# Designing a minibinder against RsbW

The target was the serine/threonine-protein kinase RsbW from Pseudonocardiaceae.

Target sequence: MTETESTGRAQPAGGEQQDVLAAENDIEVRLGASLTHLPIVRSIAANLAVRADFDIDAISDLRLAVDEACSTLITSAENGSAMQCRFTIESDELRFHGTVPSSDREPPSTASFGWKVLTTLADSATTWLEPAADISPDGAAPGDAPDGTHGRVHVEVTKRKPTLT

Starting binder sequence: ELNREVIREIIRFYMPARDEFYAPRARAADSGDGDGEDVRRRFERAEEALPVLFNRAEAGEIDSEEEVRAELRDALREIAR

The predicted pose of the binder on its target:
Amino acid sequence: MTETESTGRAQPAGGEQQDVLAAENDIEVRLGASLTHLPIVRSIAANLAVRADFDIDAISDLRLAVDEACSTLITSAENGSAMQCRFTIESDELRFHGTVPSSDREPPSTASFGWKVLTTLADSATTWLEPAADISPDGAAPGDAPDGTHGRVHVEVTKRKPTLT
Amino acid sequence: ELNREVIREIIRFYMPARDEFYAPRARAADSGDGDGEDVRRRFERAEEALPVLFNRAEAGEIDSEEEVRAELRDALREIAR
């Protein structure tokens, strides 16, 4: 995590620098794409679900769903890369969106048991591959392929409160 | 209710197996002594056995507590083998 406040000021010279504060519904975290960081992401998910007044079972479900989503992302990630996670809190739902750079040519399988677990714990889950910019095949000069040659895998998960009583 | 308990148990067993499978991936590939193979085998068994019971529980098709617990124990023992 890089000095979100001071340096890049995540908002380097961005005009409306207060997006993070004005967007109190969003929490964004950048971590190495590594399973060793899952406890941190789980704790964030649980904390946000508590603050959003989810019940205990839903908090547990969301923790596990975010854990599985991150594991899916991490297994797709380029070695040594970072995972960006964004949590959005709305009045009746919490949404997680994670993404990593990936050399994969297809999104993660949605036929796996892990995906089934995710869709059972969450109210919705989607994944997709954002392809790299135009690939002009020659690509591989030896000193080569820069970061821009990787696509990105995304996973988005939503947990809603019971709509009614 | 019974079905939710089954689902919860399956997930509680699945998540550690998944974590082990993905964690020391490079080291497991080099280990050669069987520990990485055990982790892979357990995860593969989880990927085979648990979905069947999970789908039944999700569909509300579990209707006998005793039968479900026996099936769950059998599936978990297969995975732990």

All structures and outcomes described here came from computer predictions rather than experiments.

## Helix 1 and the periphery

The first candidate, Y22N in the binder's helix 1, was predicted to strengthen binding and became the template, the design on which further mutations were made. Tyr22 had rested against the target's Leu35, which the smaller, polar Asn22 only grazed. Less contact does not itself explain a gain, but this edge of the site apparently did not need an aromatic ring.

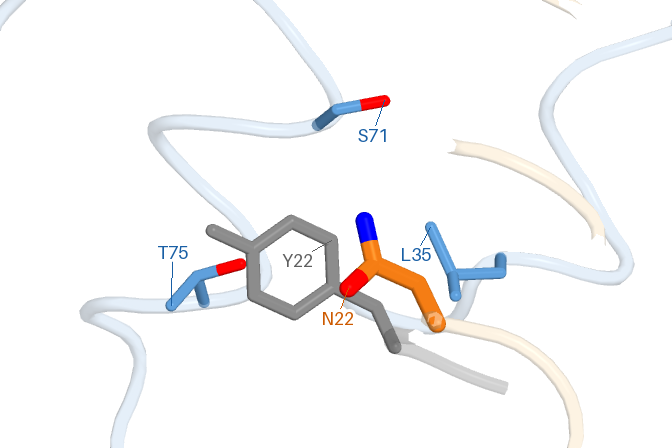
Y22N is shown near the target's Leu35, Ser71 and Thr75, with the old side chain gray, the new one orange and target residues blue. Only one of the repeated predictions is pictured each time, with dashes for its possible hydrogen bonds; some don't hold up in repeat predictions, and the text doesn't count them.

R25L and A26I together were predicted to weaken binding greatly, and the template was retained. Neither helix 1 position had made a consistent target contact, and the candidate could not be placed reliably on RsbW. The contacts therefore revealed neither the cause nor which mutation mattered.

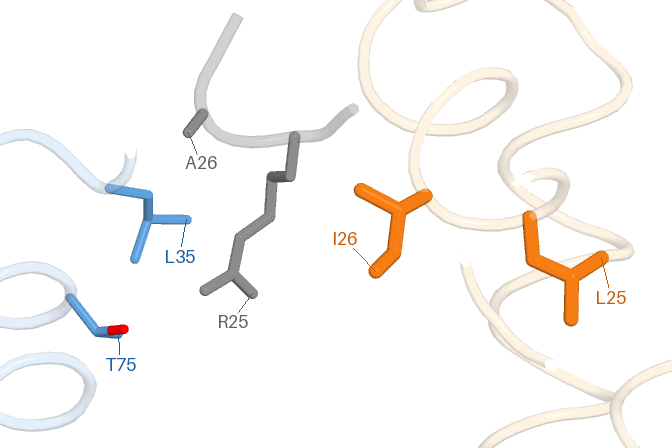
R25L and A26I are overlaid on the template's pose near the target's Leu35 and Thr75.

For Y14R with A26M, the prediction was weaker binding, so both were dropped. The binder's Tyr14 had covered the target's Phe113, Gly114 and Val117, whereas Ala26 had no regular partner. The new binding geometry was uncertain. Replacing a ring with a flexible, charged chain plausibly suited that nonpolar surface poorly, although A26M may have contributed.

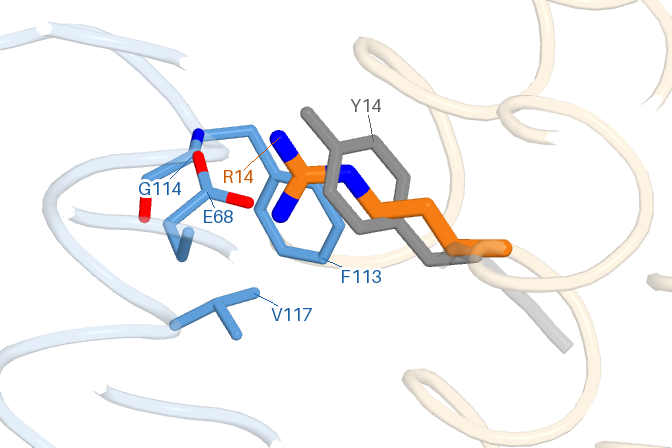
Y14R is overlaid on the template's pose beside the target's Glu68, Phe113, Gly114 and Val117.

The loop mutation I62K was predicted to weaken binding sharply and was discarded. The binder's Ile62 had no persistent target contact, yet the lysine candidate lacked a dependable placement. Perhaps the isoleucine supported the binder's own fold, something interface contacts could not establish.

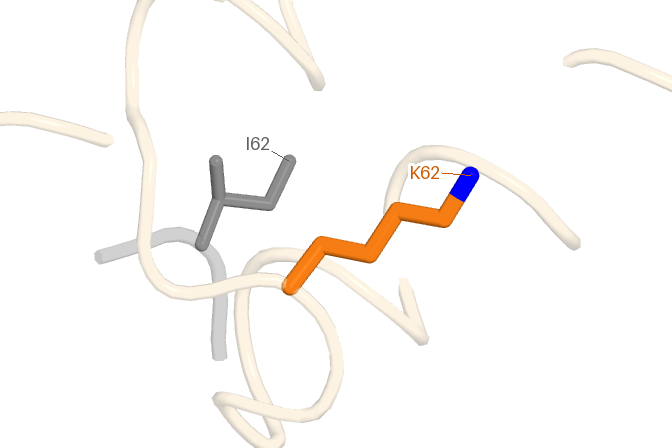
I62K is overlaid on the template's pose, with no target residue near enough to be drawn.

## Around the target's Leu64 and Phe113

Combining M15F in helix 1 with P51A in helix 2 was predicted to strengthen binding, and both entered the template. Met15 had reached only the target's Leu64, but Phe15 also met Asp67, Glu68, Val117 and Leu121. Ala51 preserved the proline's contact with the target's Phe113. The binder's Tyr14 gained contact with Glu68, and its Glu47 with Phe113. A broad ring may have filled the site better, and alanine generally suits a helix better than proline, but the two effects were not separated.

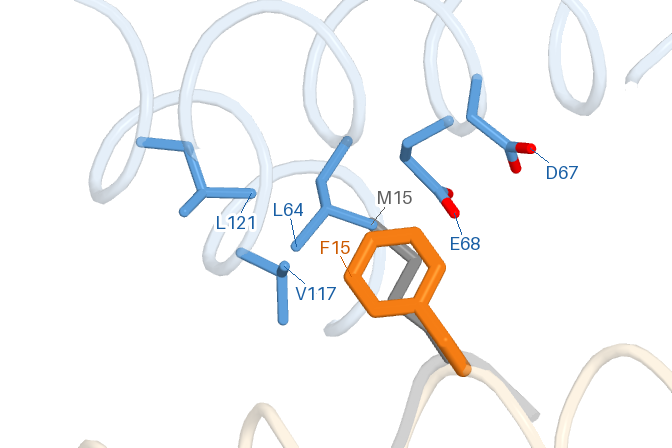
M15F is shown among the target's Leu64, Asp67, Glu68, Val117 and Leu121.

I11T with F15L left predicted binding essentially unchanged, and the template stayed in place. The binder's Leu15 lost the target's Val117 and Leu121, while Thr11 touched Leu64, Val117 and Leu121, where Ile11 had met only Val117. The binder's Tyr14 lost its hydrogen bond to Glu68 and its contact with Val117. Further out, the binder's Arg4 formed a salt bridge with the target's Asp61 but approached the like-charged Lys159. Gains and losses may have cancelled.

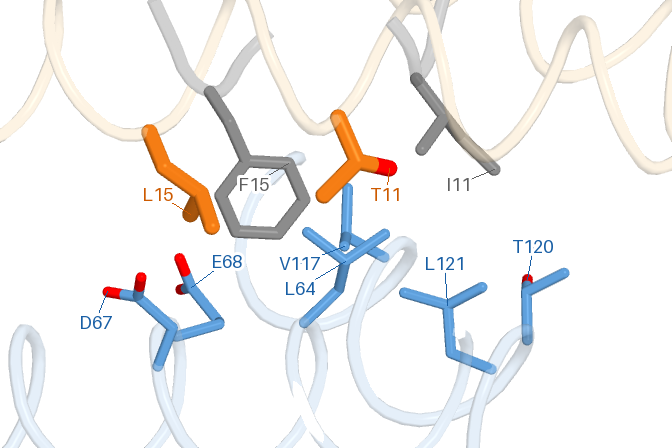
I11T and F15L are shown with the target's Leu64, Asp67, Glu68, Val117, Thr120 and Leu121.

Stronger binding was predicted for P16R with A26I, which became the new template. Neither position engaged the target consistently before or after, and the binder's Asn22 lost contact with the target's Leu35, so the contacts offered no explanation. Removing a proline may have steadied helix 1. Since A26I had also accompanied R25L, isoleucine at 26 was evidently not harmful in every setting.

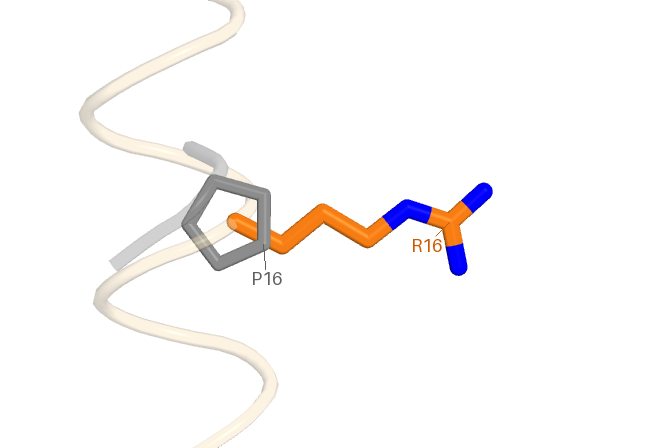
P16R is shown with no target residue close enough to appear.

R8Y, Y14M, R25Q and L50A were jointly predicted to weaken binding, and none was kept. The binder's Tyr8 formed hydrogen bonds with the target's Ser60 and Asp61, improving on the faint contact of Arg8, while position 25 stayed unengaged. However, Met14 lost the tyrosine's hydrogen bond to Glu68 and its contact with Gly114. Ala50 still touched Phe113 but offered less surface than leucine, and the binder's Phe54 lost the target's Thr120. Thinner central packing may have outweighed the new polar contacts.

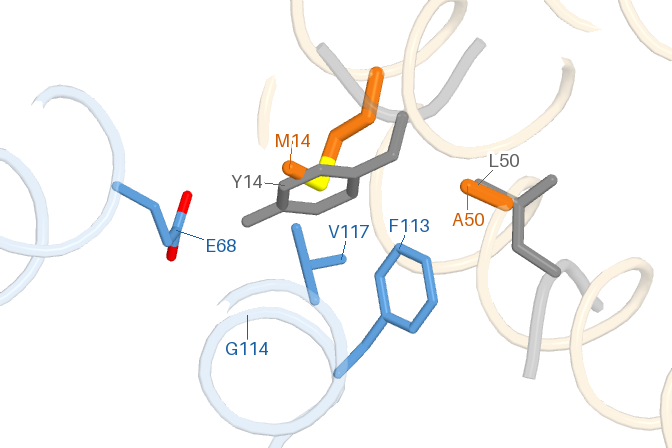
Y14M and L50A are shown beside the target's Glu68, Phe113, Gly114 and Val117.

The next candidate, F15Y with L50Y, was predicted to weaken binding and was set aside. The binder's Tyr15 kept the target's Leu64, Val117 and Leu121 but lost Asp67 and Glu68, while Tyr50 met Phe113 as leucine had. The added hydroxyl may have displaced the ring at 15, or tyrosine may have been too bulky at 50.

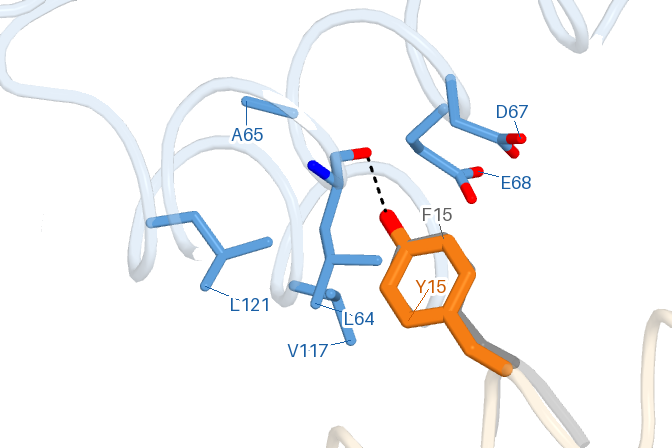
F15Y is shown with the target's Leu64, Ala65, Asp67, Glu68, Val117 and Leu121.

A51V alone was predicted to weaken binding, so the template kept Ala51. Both side chains touched the target's Phe113, and the binder's Asn55 even gained a hydrogen bond to the target's Lys116. The contacts thus left the loss unexplained. Valine branches close to the backbone and favors helices less than alanine, so crowding or helix strain was plausible.

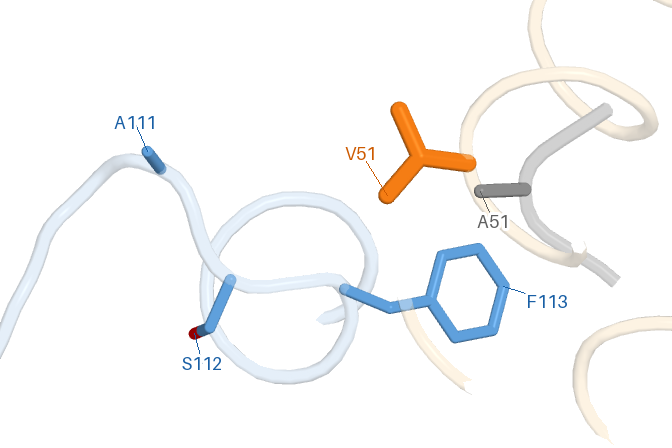
A51V is shown next to the target's Ala111, Ser112 and Phe113.

## The charged contacts and the nonpolar center

With F15H, R18L, L50D and E58Q, binding was predicted to weaken severely, and the template stood. The binder's His15 hydrogen-bonded to the target's Glu68 but lost Val117 and Leu121. Leu18 could not reproduce the salt bridges from Arg18 to the target's Asp67 and Glu68, and Gln58 gave up the bridge from Glu58 to Lys116. Asp50 put a charge against the nonpolar Phe113. Any of these could have contributed.

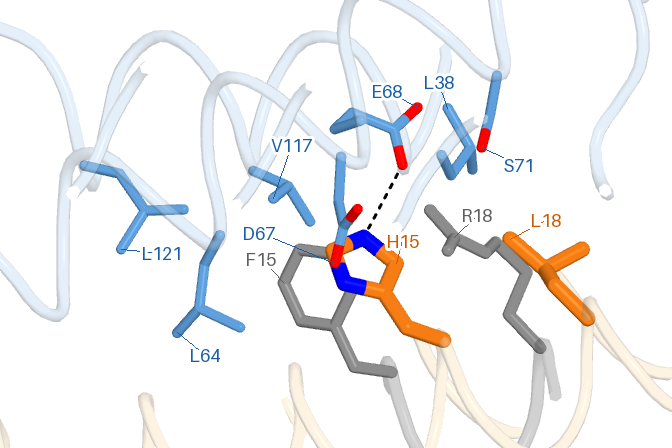
F15H and R18L are shown with the target's Leu38, Leu64, Asp67, Glu68, Ser71, Val117 and Leu121.

A large weakening of binding was predicted for I10E, which was not adopted. The binder's Ile10 had leaned against the target's Phe113, and with glutamate no trustworthy arrangement of the complex emerged. Burying a carboxylate there would probably cost hydration without supplying a charged partner.

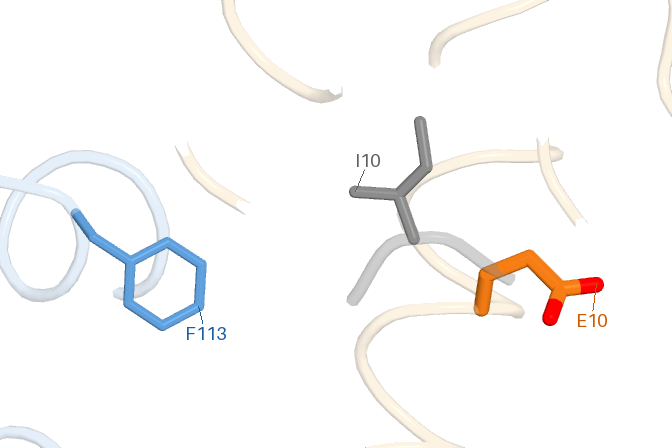
I10E is shown beside the target's Phe113.

F15D, R25E, E47D and A51R were predicted to weaken binding drastically, leaving the template unchanged. The new contacts could not be read because the binder's placement was unreliable. In the template's geometry, Asp15 would face the target's acidic Asp67 and Glu68, and Arg51 would bring bulk and charge against Phe113. These seemed likelier causes than the mutations at 25 and 47, which had made little or no contact, but none was tested alone.

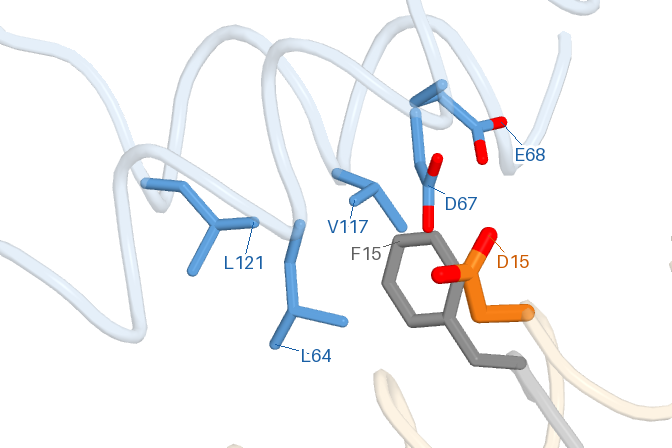
F15D is shown among the target's Leu64, Asp67, Glu68, Val117 and Leu121.

The set R18K, L50M, D63L and I79V was predicted to strengthen binding and was carried forward. The binder's Lys18 kept the salt bridges to the target's Asp67 and Glu68, added a hydrogen bond to Ser71, and avoided the arginine's close approach to the like-charged Arg42. Met50 maintained contact with Phe113, and the binder's Asn22 regained Leu35. Positions 63 and 79 stayed off the interface. Lysine offered the clearest rationale, although credit belonged to the whole set.

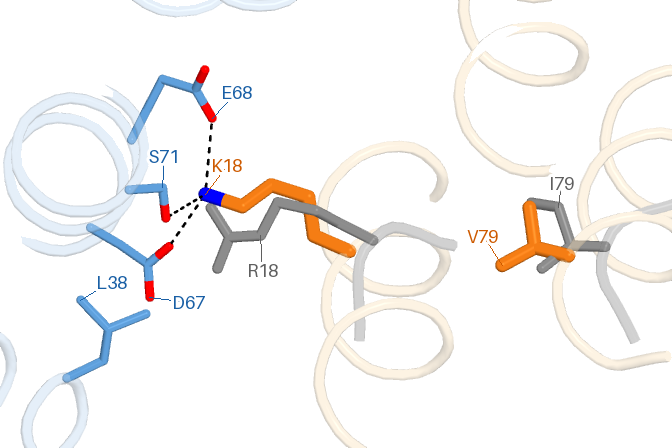
R18K and I79V are shown with the target's Leu38, Asp67, Glu68 and Ser71.

## Outside the contact surface

S31R, G36L and A75L, in helix 1, a loop and helix 3 respectively, were predicted to strengthen binding and joined the template. None had a lasting target contact before or after mutation. Any benefit was presumably indirect, perhaps through the binder's shape or stability.

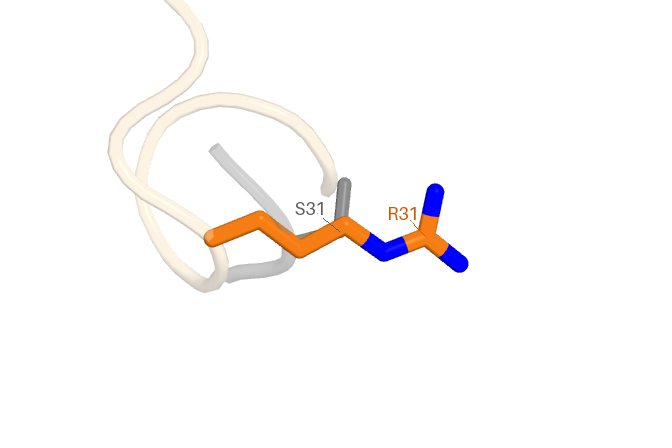
S31R is shown with no target residue within drawing range.

That candidate was the best overall, with a confidently modelled interface and far stronger predicted binding than the starting design.

Final binder sequence: ELNREVIREIIRFYFRAKDEFNAPRIRAADRGDGDLEDVRRRFERAEEAMAVLFNRAEAGEILSEEEVRAELRDLLREVAR

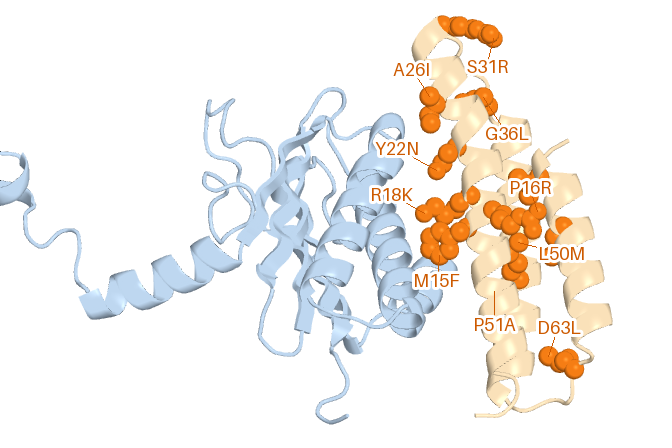
The final complex is shown with the target pale blue, the binder pale orange and side chains that differ from the start as orange spheres.

## What RsbW wants from a binder

The predictions favored nonpolar coverage of the target's Leu64, Phe113, Val117, Thr120 and Leu121. On helix 1, Ile11, Tyr14 and Phe15 supplied it, with Tyr14 also hydrogen-bonding to Glu68. Leucine at 15 was tolerated alongside Thr11. On helix 2, Phe113 was best served by methionine or leucine at 50, a small alanine at 51 and phenylalanine at 54, with Glu47 alongside.

Around this center, the models favored complementary charges: a basic residue at 18 facing the target's Asp67 and Glu68, and glutamate at 58 facing Lys116. At the edge, the binder's Asn22, Arg25 and Ile26 met the target's Leu35 in the final model.

The predictions disfavored glutamate at 10, valine at 51 and lysine at the noncontacting position 62. With less certainty, because the mutations came in groups, they argued against replacing Tyr14 or Arg25, placing polar residues at 15, introducing charge at 50 or 51, and removing the salt bridges.